# Shaping a Minibinder for a Bacterial Histidine Kinase

The target is a bacterial histidine kinase, possibly a single domain of it.

Target sequence: MSHLKSLIRKAEVITLPPTASVVEAGKKMTEHNIGSIVVMEGKQLAGIFTERDLLNRVVSPGLDPQKITLAQVMSKNVRTVSVNDSVEAVFNKMQETKCRHIPVVEDSKIVGVVTMRSILEWLTDQMKEENLFLKNYIQS

Starting binder: SRLRRRAELLARMAEYLLEDAENGDAEDREFIRIALETMRDFLRGLGIDDVDEPLKVFDEAIERLQ

The two are predicted to dock like this:
Amino acid sequence: MSHLKSLIRKAEVITLPPTASVVEAGKKMTEHNIGSIVVMEGKQLAGIFTERDLLNRVVSPGLDPQKITLAQVMSKNVRTVSVNDSVEAVFNKMQETKCRHIPVVEDSKIVGVVTMRSILEWLTDQMKEENLFLKNYIQS
Amino acid sequence: SRLRRRAELLARMAEYLLEDAENGDAEDREFIRIALETMRDFLRGLGIDDVDEPLKVFDEAIERLQ
């Protein structure tokens, strides 16, 4: 059974406190080439802020990203998944909640973010790996 | 087969995301379309009949994401 560990082991969790500005979040997203920031208050998950939220809640309404904090525009009551959940279970959760970025928990700690993009990339990689196995089997 | 099951999962994801993207998320639409085209072309390159049904779903979803 496939587990989320293989999906999230390539990147550190990028977090910011609720008091950080939207500009800081944008810089982190660009610097790390990621589409969401996990908002942490100490060890507690406070929210999540995505590129979509930046567009819809900051840019579209004409707010100043330097003056707006993550607490003001982040999504709260964030649903999470376990590092032990299957990829299919995570996709089902994304369907249920209409979220495309979901924090991943291991031992009560946020250890990553799974995204629809990362699931699609993982599926593509798995199918290529299976194809290589089949070609080697057929040719031997 | 595992390959067929994974192709079916991707097709389910495509159908779900197509419904969601028709509500105005053009960037996600293009990403999903490219991913589906890549997977469809890959599966066709294998020449395995085991994935014919998912391939039809890929073709339909790709057409709607155009």

The site is mostly helical. Target residues F91, M116, L120, L123 and M127 form a nonpolar surface, bordered by charged residues such as E88, R100 and R117. The binder, a 66-residue miniprotein, meets it with two helices. Changes always belong to the binder, and positions above 66 to the target.

All structures, gains, losses and ties described here are computed rather than measured. Each variant is compared with the parent sequence, the best design so far, which stays unless a variant improves on it.

## 1. Y16D+D20G+L46F

In helix 1, Y16 rests on target F91 and Q95, and D20 forms a salt bridge with R100. L46, in helix 2, has no stable partner. The variant is predicted to weaken binding. It has no reliable placement, plausibly because an aromatic contact and a charge pair disappear together.

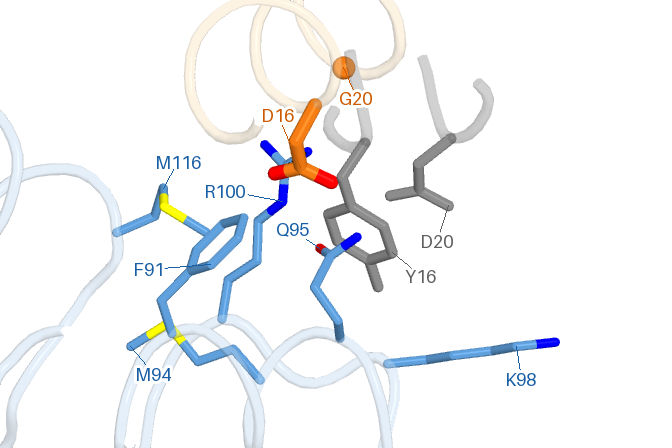
Y16D and D20G near target F91, Q95 and R100, with old side chains gray, new ones orange and target residues blue. The close-ups each come from a single predicted structure, whose polar contacts are dashed; the discussion ignores those that don't recur across predictions.

## 2. M13I+Y16E+L46I

M13 nestles among target F91, M116, I119 and L120, Y16 lies against F91 and Q95, and L46 is unengaged. This combination is a poorer predicted binder. Its position is uncertain, but branched isoleucine may fit less well than flexible methionine, and glutamate cannot replace a ring's packing.

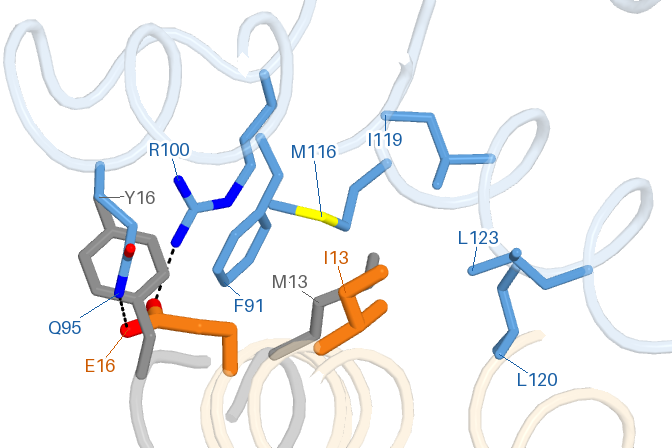
Y16E and M13I near target F91, Q95, M116 and L120.

## 3. L17F+F42V+L43V

L17 touches target M116, while in helix 2 F42 meets M127 and N131 and L43 has no lasting contact. The set is predicted to be neutral. F17 adds L120, V42 adds K128, and V43 grazes M127, which binder M39 gives up for L120. Nonpolar contacts seem merely to be redistributed.

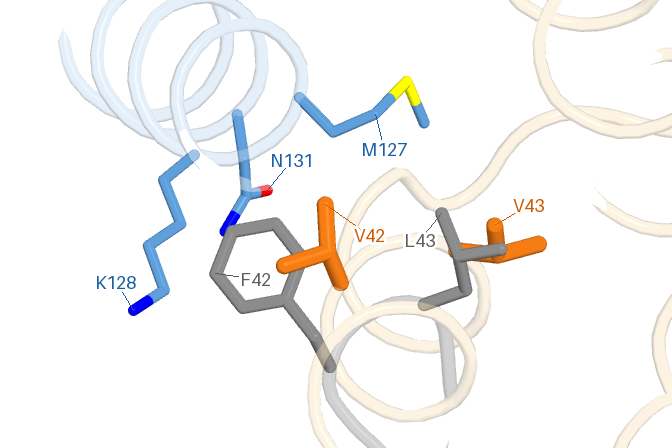
F42V and L43V near target M127, K128 and N131.

## 4. R2T

Near the start of helix 1, R2 pairs with target E130. Threonine is predicted to be harmless. It finds no partner, suggesting that this peripheral salt bridge contributes little.

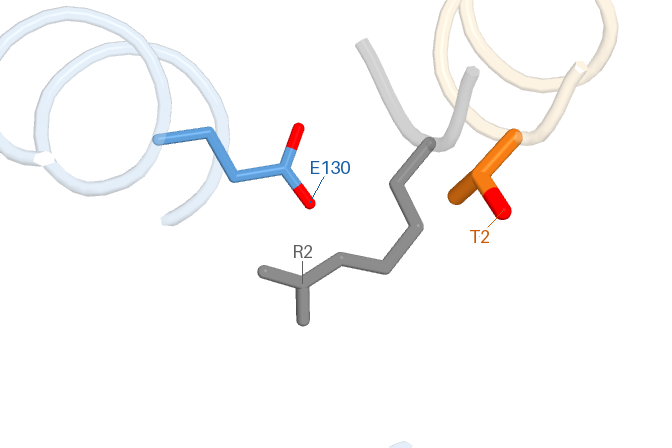
R2T near target E130.

## 5. D25S

D25, in the loop between the contacting helices, only brushes target R100. Predicted binding is essentially unchanged. Serine makes no regular contact, and the charge was probably too loosely engaged to matter.

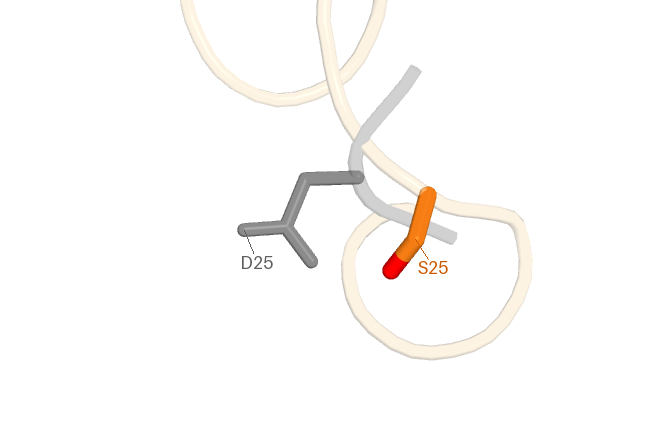
D25S, with the old binder overlaid on the new pose and no target residue nearby.

## 6. A21G

A21, late in helix 1, has no consistent target contact. The change is predicted to be neutral. Glycine has none either, and the salt bridge from binder D28 to target R100 lapses at no apparent cost.

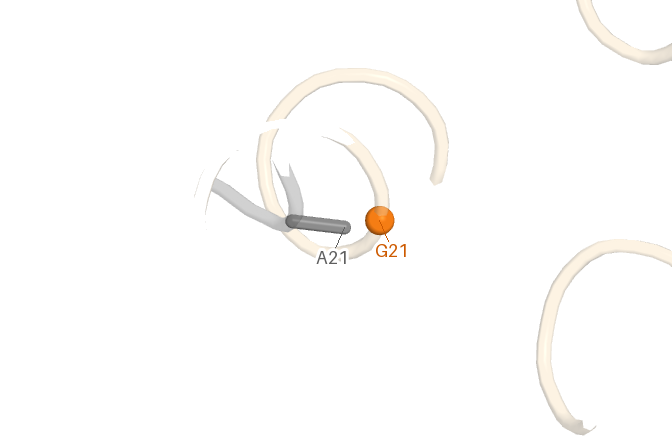
A21G, with the old binder overlaid on the new pose and no target residue nearby.

## 7. L10V

L10, in helix 1, leans on target L123. Shortening it is predicted to be harmless. Valine still reaches L123, so a smaller nonpolar side chain apparently suffices.

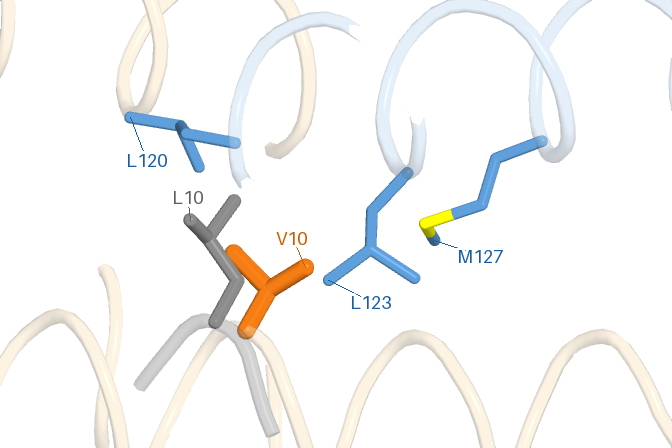
L10V near target L120, L123 and M127.

## 8. L9V+Y16E+L17Q

Along helix 1, L9 contacts target E88 and L123, Y16 contacts F91 and Q95, and L17 contacts M116. Together the changes are predicted to be deleterious. No dependable pose emerges. Every variant so far with an acid at 16 fares worse, which implicates the lost tyrosine without isolating it.

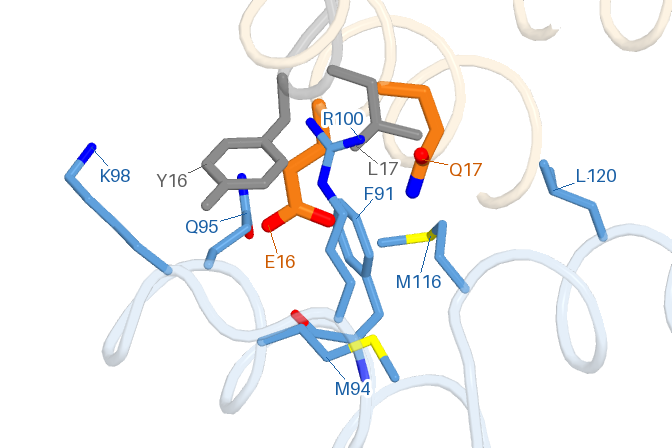
Y16E and L17Q, overlaid on the earlier design's pose, near target F91, Q95 and M116.

## 9. L3Y+A7I+F31M

In helix 1, L3 skims target E130 and L134, and A7 skims M127. F31, in helix 2, covers R117 and L120. The variant leaves predicted binding about level. Y3 and I7 engage nothing steadily, and M31 keeps only R117, so the lost contacts look dispensable here.

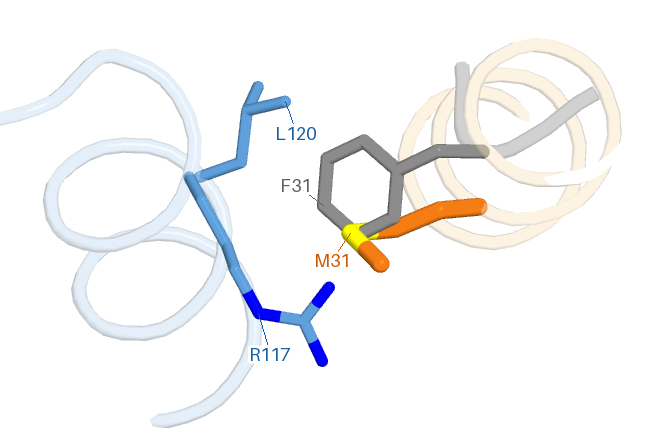
F31M near target R117 and L120.

## 10. R6F

R6, in helix 1, forms a salt bridge with target E130. Phenylalanine is predicted to strengthen binding, and the variant becomes the parent sequence. F6 settles on M127, while binder L3 gains I138 and M13 gains L123. Burying nonpolar surface probably pays more than an exposed charge pair, which competes with water.

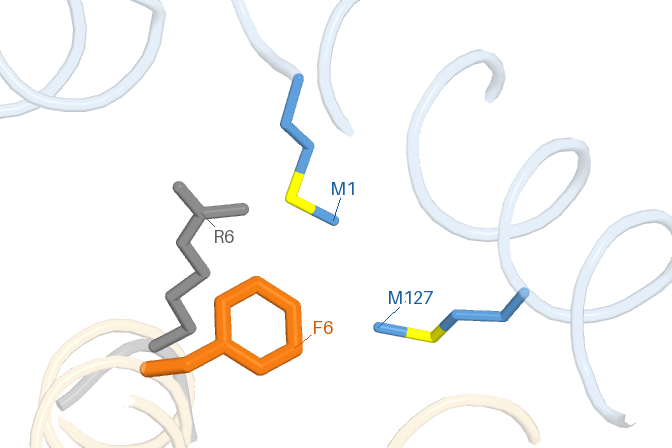
R6F, with the old binder overlaid on the new pose, near target M1 and M127.

## 11. L9E+L10M+F42N

L9 now lies against target E88 and F91, while L10 and F42 both touch M127. These changes are predicted to be harmful. The binder cannot be placed with confidence. Glutamate may repel E88, and asparagine is a poor match for the nonpolar M127.

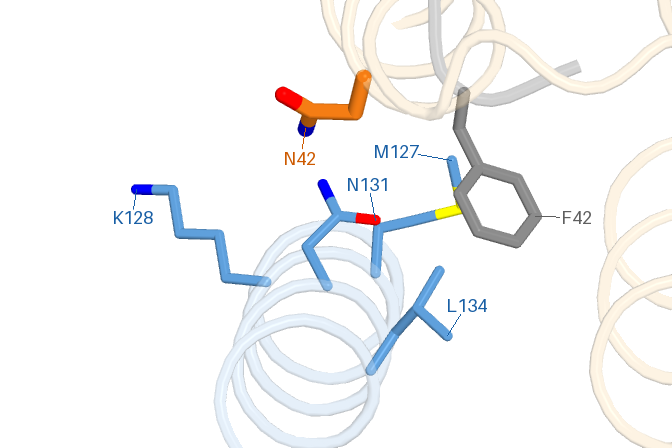
F42N near target M127, K128, N131 and L134.

## 12. L9F

The same leucine, beside target E88 and F91, now changes alone. The result is a better predicted binder and the new parent sequence. F9 keeps both partners, although binder D20 loses its packing against R100. The contacts alone do not explain the gain, but a broader ring may cover F91 more fully.

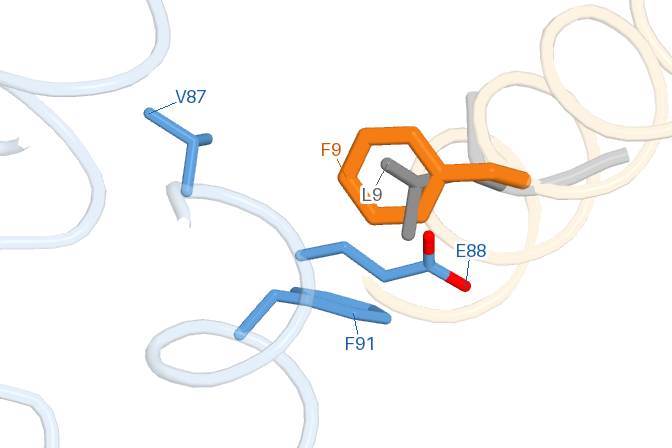
L9F near target V87, E88 and F91.

## 13. A35K+T38I+F42Y

In helix 2, A35 just reaches target T124, T38 meets T124 and K128, and F42 meets M127 and I138. The trio is predicted to be beneficial and is carried forward. K35 stretches across L120, E121 and T124, hydrogen bonding to T124. I38 keeps threonine's partners, and Y42 touches M127 and L134. Binder R2 and F6 also gain Q139 and Y137, respectively. Fuller coverage of the target helix may be responsible, though no single change can be credited.

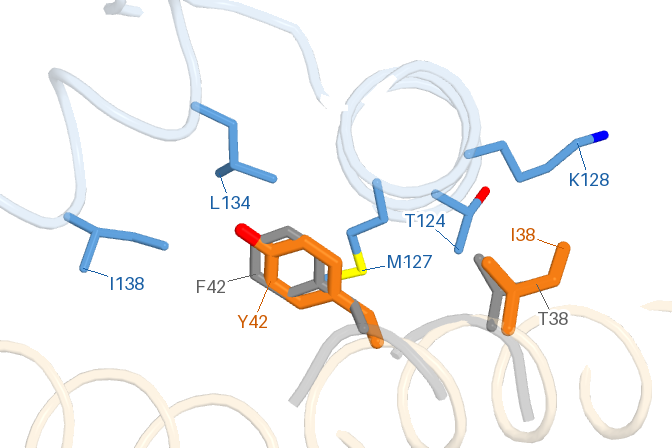
F42Y and T38I near target T124, M127, K128 and L134.

## 14. L17A+L18A+D28E

L17 sits on target M116 and L120, L18 is unengaged, and D28, early in helix 2, is marginally in contact with R117. The combination is predicted to be helpful and becomes the parent sequence. E28 forms a salt bridge with R117, A17 retains M116, A18 stays free, and binder I32 picks up L120. Glutamate's longer reach and a closer fit may both contribute, outweighing F6's loss of M127 and the approach of binder K35 to the like-charged K128.

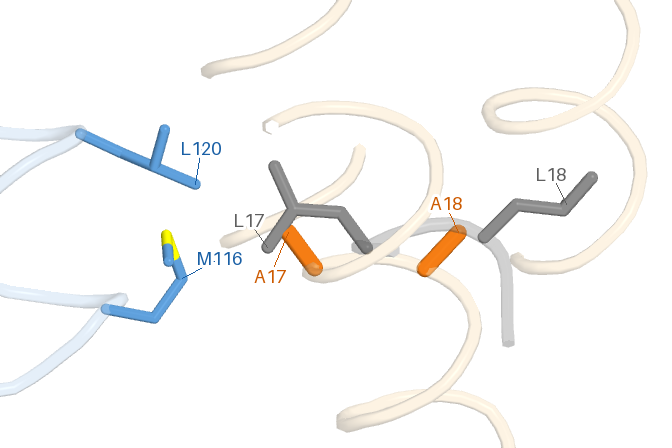
L17A and L18A near target M116 and L120.

## 15. E22P+G24A+D50G

E22 lies late in helix 1, G24 and D50 lie in loops, and none holds a target contact. The changes are predicted to be neutral. The replacements also stay off the interface, which probably explains the tolerance. Binder Y16 gains contacts with target C99 and R100 while A17 loses M116, with no net benefit.

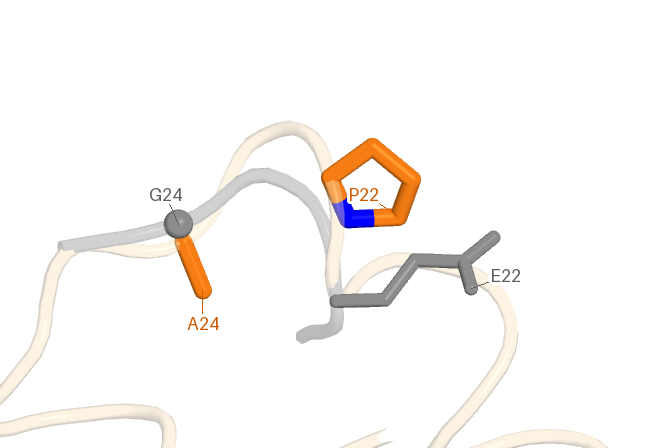
E22P and G24A, with the old binder overlaid on the new pose and no target residue nearby.

## 16. L3A+A17K+I38N

L3 touches target I138, A17 touches M116, and I38 spans T124 and K128. This variant is a far poorer predicted binder. Without a trustworthy pose the cause is unclear, but two nonpolar side chains shrink or turn polar, and lysine brings a charge next to M116.

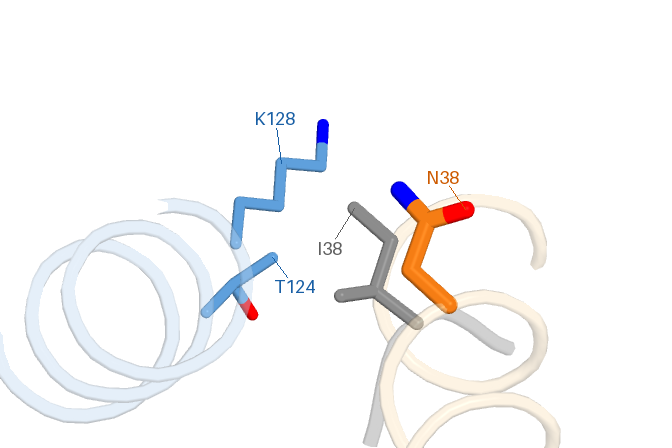
I38N near target T124 and K128.

## 17. R2E+F9V+F31L

R2 rests on target S140 and hydrogen bonds to its backbone, F9 contacts E88 and F91, and F31 contacts R117 and E121. The set is predicted to weaken binding. E2 shifts to I138 without that bond, V9 loses F91, and L31 loses E121. Binder F6, M13 and A17 each drop a contact too, although M13 gains M116. Reduced packing is a likely cause, consistent with the earlier gain from L9F.

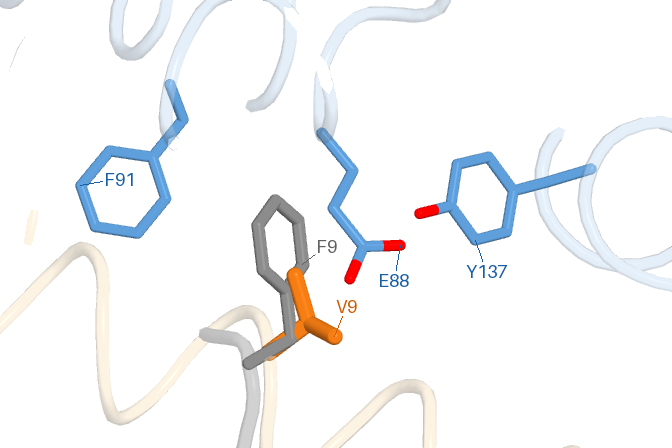
F9V near target E88, F91 and Y137.

## 18. F31D+M39Y+Y42E

In helix 2, F31 lies over target R117 and E121, M39 over L120, T124 and M127, and Y42 over M127 and I138. The outcome is predicted to be strongly deleterious. Yet D31 pairs with R117, and Y39 adds L123 and hydrogen bonds to T124 and the L120 backbone. E42 keeps only M127, and binder F6, A17 and K35 lose contacts. The new polar bonds apparently cannot repay swapping two rings for acids, and Y39 may crowd the interface.

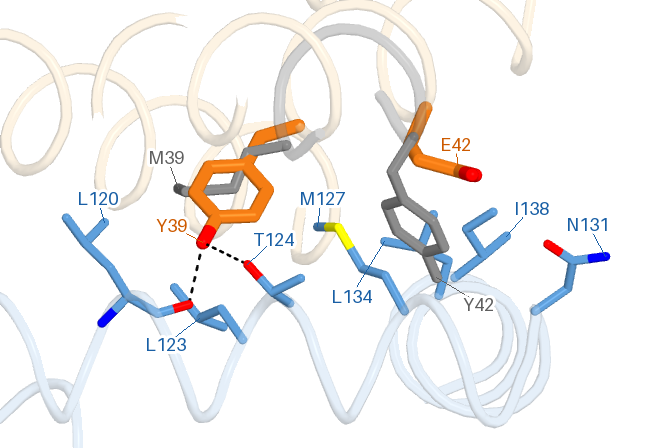
M39Y and Y42E near target L120, T124, M127 and I138.

## What the target wants

The best design is variant 14, which carries R6F+L9F+L17A+L18A+D28E+A35K+T38I+F42Y. It is a far better predicted binder than the start, with a confidently modelled interface.

Final binder: SRLRRFAEFLARMAEYAAEDAENGDAEEREFIRIKLEIMRDYLRGLGIDDVDEPLKVFDEAIERLQ

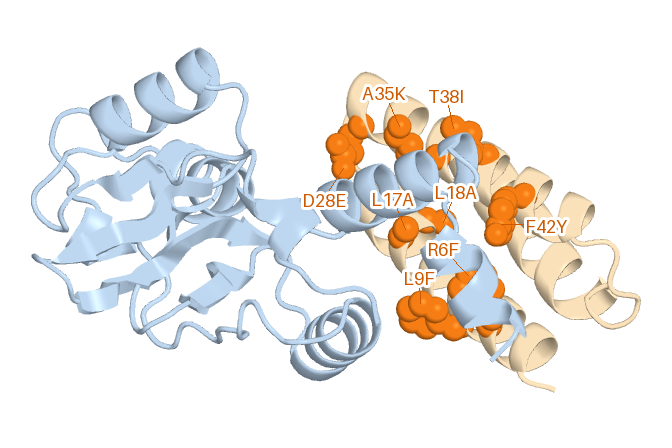
The final complex, with the target pale blue, the binder pale orange and side chains that differ from the start as orange spheres.

On helix 1, the predictions favor phenylalanine at 6, finally beside target Y137 and I138, and at 9, against F91. These are the only gains traced to single changes. Binder M13 and Y16 complete the packing around F91, and a nonpolar residue as small as alanine suits position 17, by M116.

On helix 2, they favor largely nonpolar cover for the target surface from R117 to M127, supplied by F31, I32, I38, M39, Y42 and the long side chain of K35. Acids fit at the rim, where binder D20 pairs with target R100, and E27 and E28 with R117. The tested loop positions tolerate change.

The predictions argue against acids at 9, 16, 31 and 42, polar or charged residues at 17, and asparagine at 38 or 42, though each was tested only alongside other changes. Overall, they favor keeping nonpolar packing over trading it for extra polar bonds.